Researcher: The target is a HicB-like antitoxin of toxin-antitoxin system domain-containing protein: MQFTVRLEESEEGGYTAQCLELPAAISEGDTKEEALENIKEAIQLVLEVTREQSQVLGEVTKVDVPIA

The starting antibody Fv, numbered sequentially along each chain, is: VH: EVQLVQSGAEVKKPGASVKVSCKASGIRSIVNIIHWVRQAPGQGLEWIGGILTYPGDTFYRRKFQGRVTMTADTSTSTVYMELSSLRSEDTAVYYCARKQKLGGEKKVYWGQGTLVTVSS VL: DVQVTQSPSSLSASVGDRVTITCRSSQSALDSYGKYTLSWYLHKPGKAPQLLIYEASNRASGVPDRFSGSGSGTDFTLTISSLQPEDFATYYCQQSPPISGTFGQGTKVEIK

Structure prediction before any mutation:
Amino acid sequence: MQFTVRLEESEEGGYTAQCLELPAAISEGDTKEEALENIKEAIQLVLEVTREQSQVLGEVTKVDVPIA
Amino acid sequence: EVQLVQSGAEVKKPGASVKVSCKASGIRSIVNIIHWVRQAPGQGLEWIGGILTYPGDTFYRRKFQGRVTMTADTSTSTVYMELSSLRSEDTAVYYCARKQKLGGEKKVYWGQGTLVTVSS
Amino acid sequence: DVQVTQSPSSLSASVGDRVTITCRSSQSALDSYGKYTLSWYLHKPGKAPQLLIYEASNRASGVPDRFSGSGSGTDFTLTISSLQPEDFATYYCQQSPPISGTFGQGTKVEIK
């Protein structure tokens, strides 16, 4: 699964990464590559937290969303 | 390296509150979860709850709901756990912990523990 | 809340013995990514708990290969193939999705 990540150079050096589809997922890194690797953990965490918070018990399924 | 440093031991009377801090260093994500676990004398490990440091969502074991409050200060990388209406059975060593999964490898970092003693 | 039960509560063993500890969760430990959120810890007095096994069967970094985890669904096992002097400790399983964590009551492994 792919996500869109916004990278910004911080004032103190290094990079901040934020997932656009999941704005709570934010990470930092000394390089672009490090920030992009760290955002994966943040994205996974946000997704798992959201799922557990909903406390939905039952069937889990996936749907395709056609996007032009 | 990730390091968690907790505040010092506390002695409290029944009915009082205690607030324990956990300062994290070496964490590269603004969003992460800090868990709190305690161990009373002669007892096993007991999970109290956790906090998602951004935006601040908390998750408490039902037993502690209404008595525990967790907060995070992202500017100082510090998490707090406050336990109110203390009873003698709340005497325990309290640990903060952070679980990390990076590159398929999982690690758990623990604070040094904070002894909270509740006695009359 | 998820209930987690370990068996046995304690056992006595000698160096070189094979030790088996079981863990049962009241709910499936399977997460949304198809991973079991079941971990095993070793705990000695005066020290922080040490992660041994995560995701039911993966050894944590630096953990000797005499430690292994297995199981699925609600039933899990920690095995120590040849007990060493440093392995006398209390062992905990934990059902730990990201925003919760239930420990079993512990299994104390004592020298015979």

Modeller: All structures and binding outcomes here are computed predictions, with no measurements behind them.

Researcher: The first step is light proline 98 to alanine. Should I worry about binding?

Modeller: No, it is predicted to improve, making this the current lead. The proline rests against target Glu48, while the alanine's backbone hydrogen-bonds to target Glu52. Removing the ring may let the loop meet this helix more comfortably.

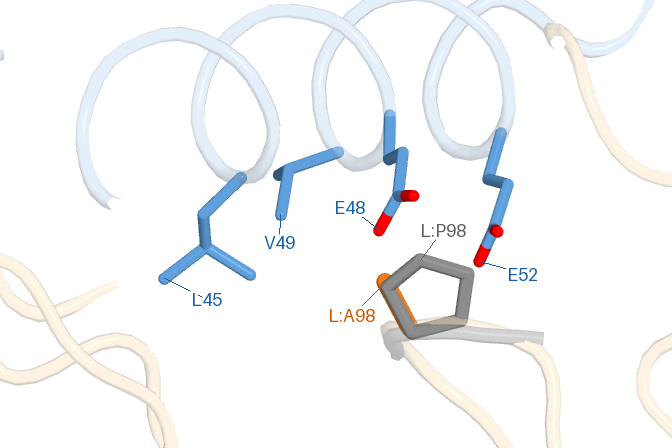
Light proline 98 to alanine, old side chain gray and new orange, with target Leu45, Glu48, Val49 and Glu52 in blue. The close-ups each come from a single predicted structure, whose polar contacts are dashed; the discussion ignores those that don't recur across predictions.

Researcher: Gain, loss or no change from heavy lysine 101 to glycine with heavy leucine 102 to proline?

Modeller: A predicted loss. Heavy Lys101's backbone hydrogen bond to target Glu41 disappears, as does heavy Leu102's contact with target Glu37. Both replacements only graze Glu41, perhaps because they reshape the loop.

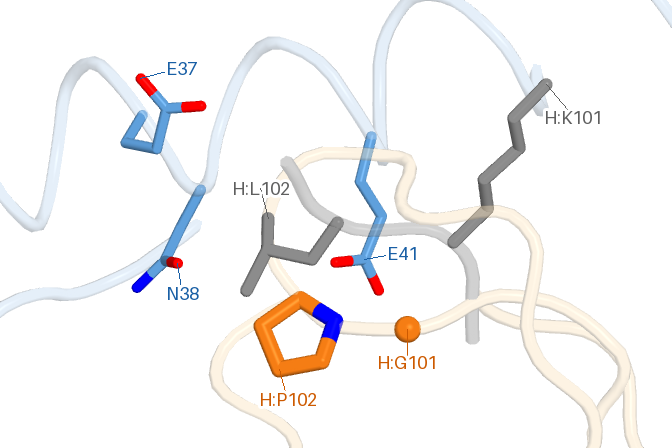
Heavy lysine 101 to glycine and leucine 102 to proline, with target Glu37, Asn38 and Glu41.

Researcher: Do heavy arginine 28 to valine and heavy serine 29 to aspartate make the association less stable?

Modeller: Yes, in the model. Valine loses the arginine's salt bridge to target Asp30 and backbone hydrogen bond to target Glu28. Aspartate gives up the serine's hydrogen bond to target Ile26 and sits near target Glu41, which probably repels it.

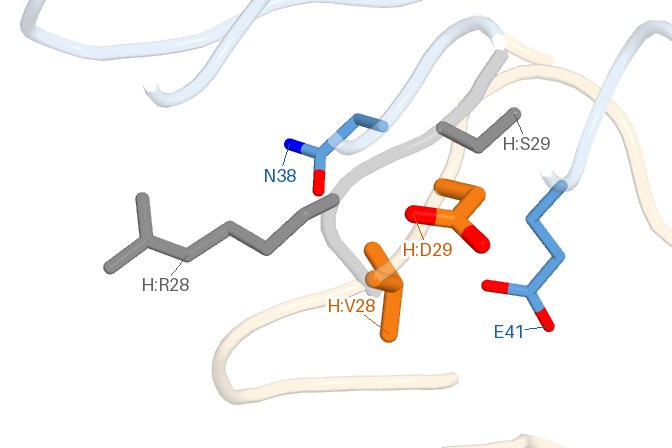
Heavy arginine 28 to valine and serine 29 to aspartate, with target Asn38 and Glu41, the old binder overlaid on the new pose.

Researcher: Would light aspartate 31 to tryptophan hurt how the binder sticks?

Modeller: Yes, it's predicted to hurt. Tryptophan removes a like charge near target Glu48 and lies against target Arg51 and Glu52. However, light Tyr33 leaves Glu48 and heavy Asp57 loses its hydrogen bond to target Gln53, which may outweigh those gains.

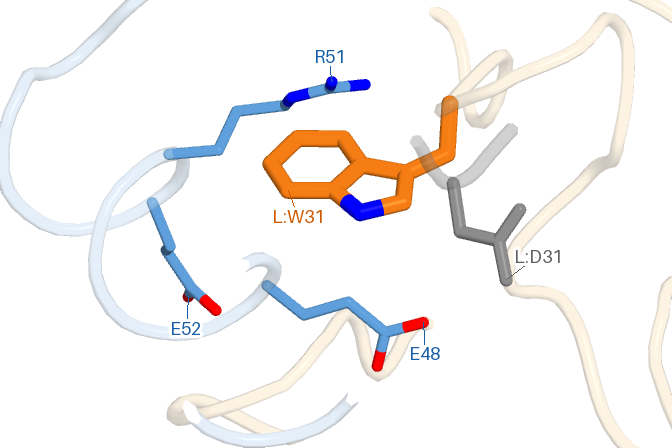
Light aspartate 31 to tryptophan, with target Glu48, Arg51 and Glu52.

Researcher: Should I be concerned about light tyrosine 33 to aspartate with light proline 97 to threonine?

Modeller: Yes, predicted binding worsens. Threonine keeps the proline's contact with target Glu52 and adds a hydrogen bond. But the tyrosine's packing against target Glu48 is gone, and aspartate scarcely reaches target Arg51. Losing the ring is a plausible cause.

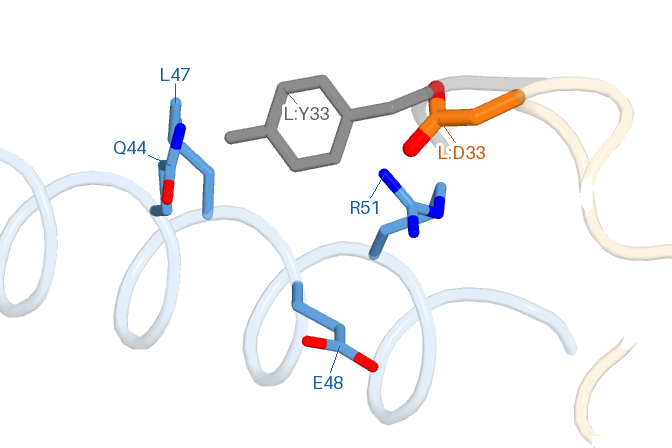
Light tyrosine 33 to aspartate, with target Gln44, Leu47, Glu48 and Arg51.

Researcher: Heavy valine 31 to tryptophan with heavy lysine 101 to glutamate: gain, loss or neither?

Modeller: A computed loss. Valine nestles against target Ala24, Ala42 and Val46, whereas tryptophan only skims the surface, perhaps too large for that hydrophobic patch. Glutamate keeps the backbone bond to target Glu41, though its charge may suit this acidic region poorly.

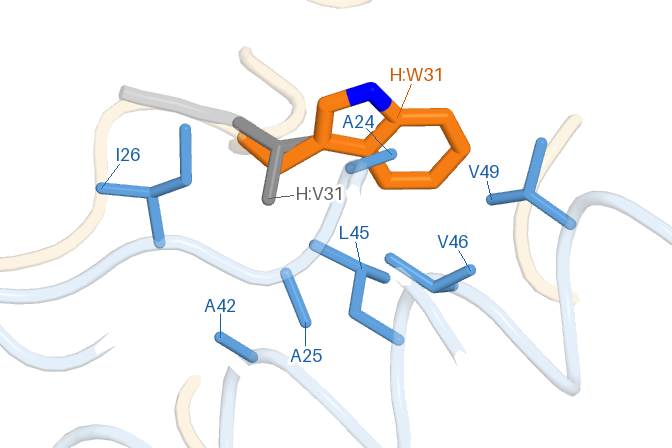
Heavy valine 31 to tryptophan, with target Ala24, Ile26, Ala42 and Val46.

Researcher: Is the complex less stable with heavy asparagine 32 to isoleucine and heavy tyrosine 54 to leucine?

Modeller: Yes, predicted stability falls. Isoleucine, like asparagine, hardly meets target Leu45, and leucine loses the tyrosine's packing against target Ala24. Heavy Val31 also leaves target Ala42 and Val46, suggesting a looser fit.

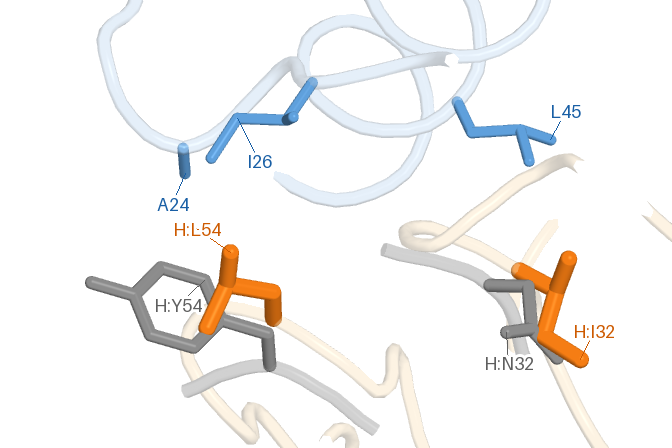
Heavy asparagine 32 to isoleucine and tyrosine 54 to leucine, with target Ala24, Ile26 and Leu45.

Researcher: Would heavy isoleucine 33 to tyrosine with light serine 32 to lysine hurt binding?

Modeller: Yes, the predicted damage is large. Beforehand, the isoleucine sits against target Leu45 and the serine brushes target Arg51. The variant cannot be placed reliably, so crowding by tyrosine and repulsion between lysine and Arg51 are only guesses.

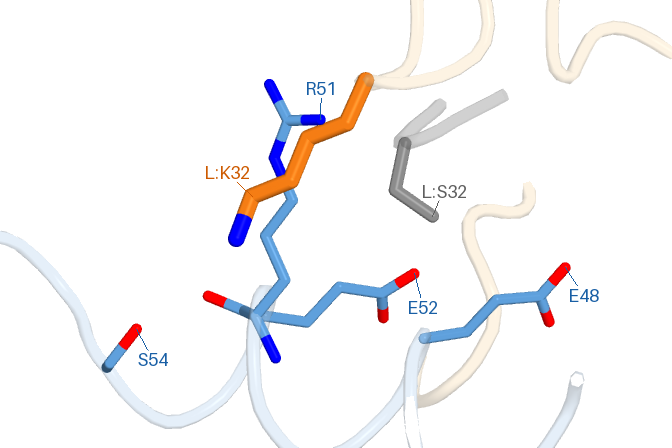
Light serine 32 to lysine, overlaid on the earlier pose, with target Glu48, Arg51, Glu52 and Ser54.

Researcher: I'm worried about heavy lysine 101 to arginine with light serine 32 to glutamate. Should I be?

Modeller: Yes, binding is expected to weaken. Glutamate turns a marginal contact with target Arg51 into a salt bridge, but arginine loses the lysine's backbone bond to target Glu41, and light Tyr33 leaves target Glu48. A new salt bridge need not improve the whole interface.

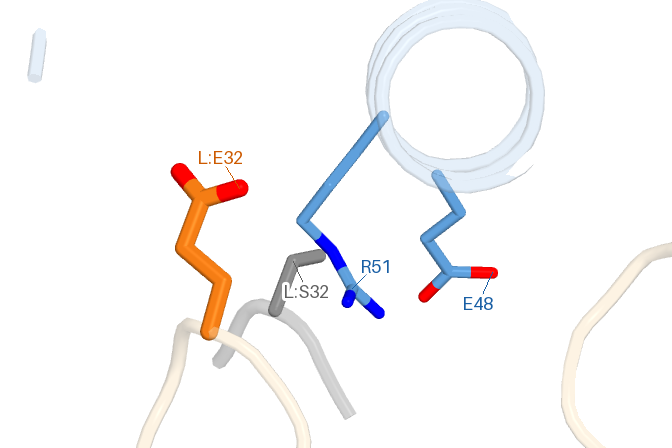
Light serine 32 to glutamate, with target Glu48 and Arg51.

Researcher: Gain, loss or no change from light isoleucine 99 to tyrosine?

Modeller: A large predicted loss. Isoleucine fits against target Val49, Glu52 and Gln53, with a backbone bond to Glu52. With tyrosine, no trustworthy arrangement emerges, suggesting this spot cannot accommodate a large ring.

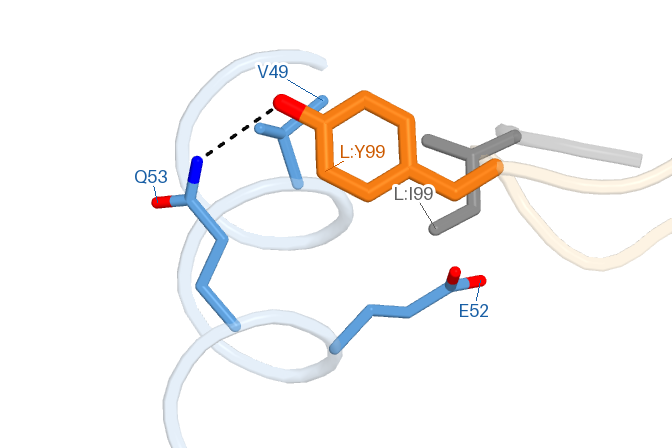
Light isoleucine 99 to tyrosine, with target Val49, Glu52 and Gln53.

Researcher: Do heavy isoleucine 30 to phenylalanine and light isoleucine 99 to valine destabilize the association?

Modeller: No, it is modelled as more stable, and both substitutions enter the current lead. Phenylalanine preserves the packing and backbone bond with target Ile26. Valine holds target Val49 and Glu52 but gives up Gln53. Heavy Val31 and Tyr54 also lose packing, so the contacts don't explain the gain.

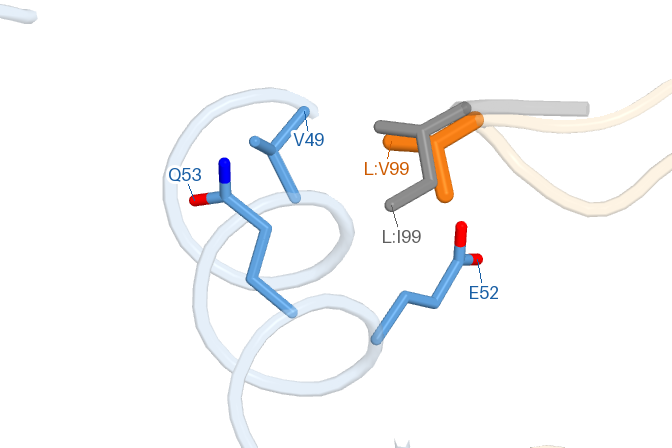
Light isoleucine 99 to valine, with target Val49, Glu52 and Gln53.

Researcher: Would heavy glutamine 100 to arginine weaken the binder's hold?

Modeller: Yes, that is the prediction. Glutamine hardly reaches target Glu41, while arginine forms a salt bridge with it and hydrogen-bonds to target Asn38. The cost may lie elsewhere: heavy Lys101 and Asp57 lose their bonds to target Glu41 and Gln53, respectively.

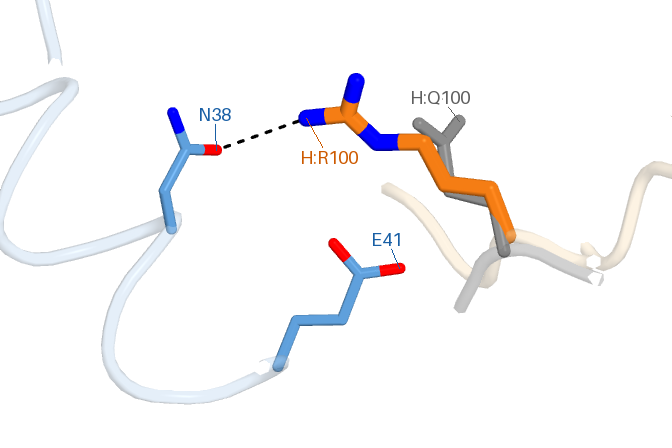
Heavy glutamine 100 to arginine, with target Asn38 and Glu41.

Researcher: Is heavy glutamine 100 to threonine cause for worry?

Modeller: Yes, predicted binding declines. Both residues merely graze target Glu41, so the contacts offer no explanation.

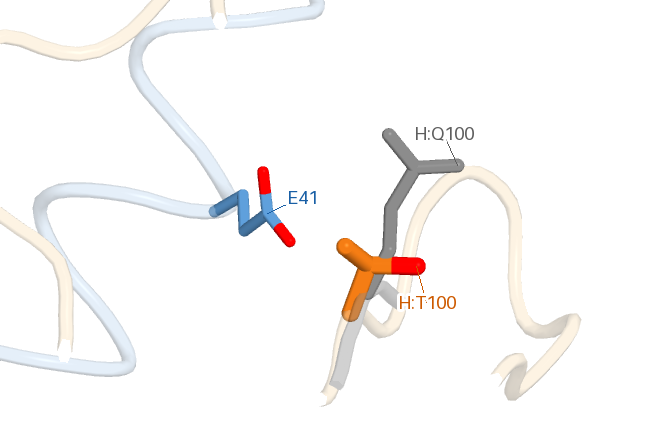
Heavy glutamine 100 to threonine, with target Glu41.

Researcher: Gain, loss or neither from heavy arginine 28 to tyrosine with light tyrosine 33 to serine?

Modeller: A modelled loss. Heavy Tyr28 keeps the backbone bond to target Glu28 but lacks the arginine's packing and its salt bridge to target Asp30. Serine loses the ring's contact with target Leu47. Either substitution could be responsible.

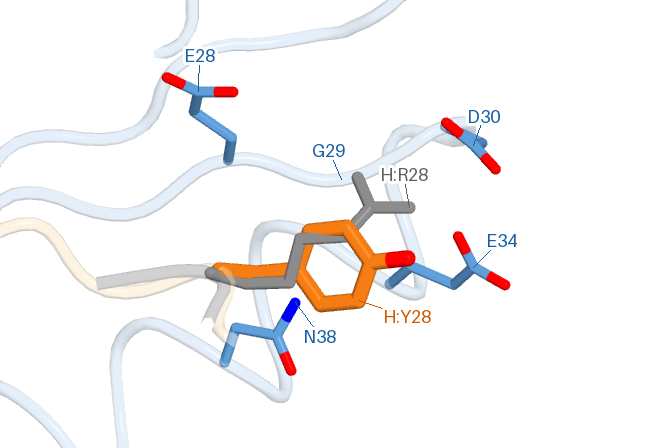
Heavy arginine 28 to tyrosine, with target Glu28, Asp30, Glu34 and Asn38.

Researcher: Does heavy serine 29 to glycine make the association less stable?

Modeller: Yes, it is predicted to. Serine touches the target only lightly in the current lead, as does glycine, yet the binder shifts and heavy Arg28 and Phe30 lose their backbone bonds to target Glu28 and Ile26. Glycine's flexibility may unsettle the pairing with that strand.

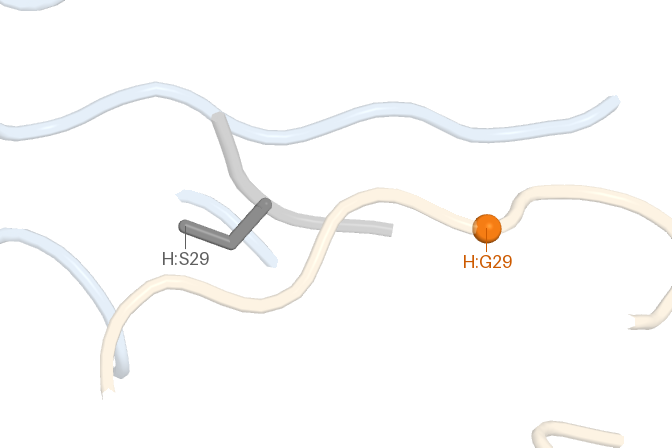
Heavy serine 29 to glycine, with the old binder overlaid on the new pose.

Researcher: Would light tyrosine 33 to phenylalanine with light valine 99 to isoleucine hurt binding?

Modeller: No, they are expected to help, and both join the current lead. Phenylalanine extends the tyrosine's contact with target Leu47 to Glu48 and Arg51, isoleucine regains target Gln53, and heavy Tyr54 returns to target Ala24. Broader packing probably helps, though neither substitution can take sole credit.

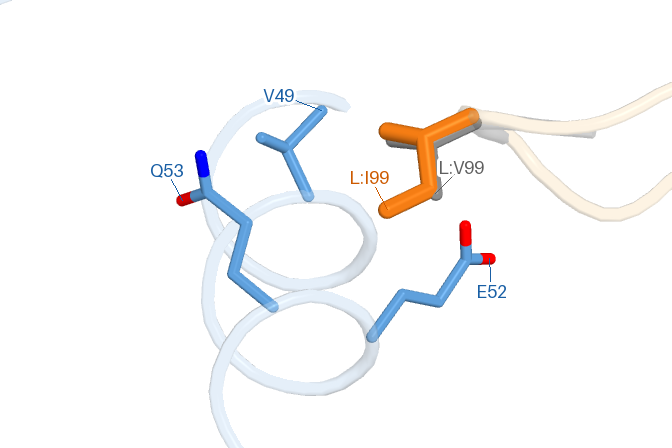
Light valine 99 to isoleucine, with target Val49, Glu52 and Gln53.

Researcher: Should I worry about heavy phenylalanine 30 to isoleucine with heavy glutamine 100 to arginine?

Modeller: Yes, predicted binding is far worse. Isoleucine still touches target Ile26 but loses the backbone bond. Arginine again engages target Asn38 and Glu41, while heavy Leu102 leaves Glu41. Arginine alone cost less in an earlier step, hinting that phenylalanine matters, although the backgrounds differ.

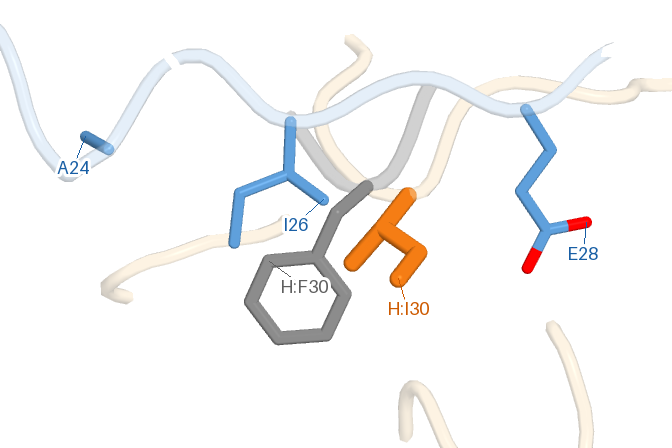
Heavy phenylalanine 30 to isoleucine, with target Ala24, Ile26 and Glu28.

Researcher: Which design comes out best?

Modeller: The one carrying heavy isoleucine 30 to phenylalanine, light tyrosine 33 to phenylalanine and light proline 98 to alanine. Its predicted binding is far better than the start's, with moderate confidence in the interface: VH: EVQLVQSGAEVKKPGASVKVSCKASGIRSFVNIIHWVRQAPGQGLEWIGGILTYPGDTFYRRKFQGRVTMTADTSTSTVYMELSSLRSEDTAVYYCARKQKLGGEKKVYWGQGTLVTVSS VL: DVQVTQSPSSLSASVGDRVTITCRSSQSALDSFGKYTLSWYLHKPGKAPQLLIYEASNRASGVPDRFSGSGSGTDFTLTISSLQPEDFATYYCQQSPAISGTFGQGTKVEIK

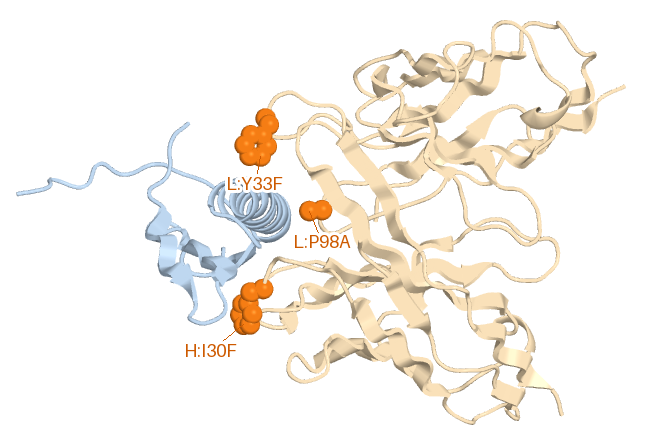
The final complex, target pale blue and binder pale orange, with side chains that differ from the start as orange spheres.

Researcher: What does this target want from a binder?

Modeller: Along the target's strand, the predictions favor backbone pairing with Ile26 and Glu28, supplied by heavy Phe30 and Arg28, with serine between them and the arginine's positive charge beside target Asp30.

Along the helix, they favor hydrophobic side chains of fitting size: heavy Ile33 on target Leu45, heavy Leu52 on target Val49, light Phe33 across target Leu47, Glu48 and Arg51, and a branched aliphatic residue at light 99. Small light Ala98 offers a backbone bond to target Glu52, while target Glu41 takes a salt bridge from heavy Arg98 and a backbone bond from heavy Lys101.

They disfavor bulky rings at light 31 and 99, glycine at heavy 29, and arginine or threonine at heavy 100. Large aromatics at heavy 31 and 33 also look risky, though they appear only in paired substitutions. New contacts often fail to pay off in these predictions when existing hydrogen bonds are lost.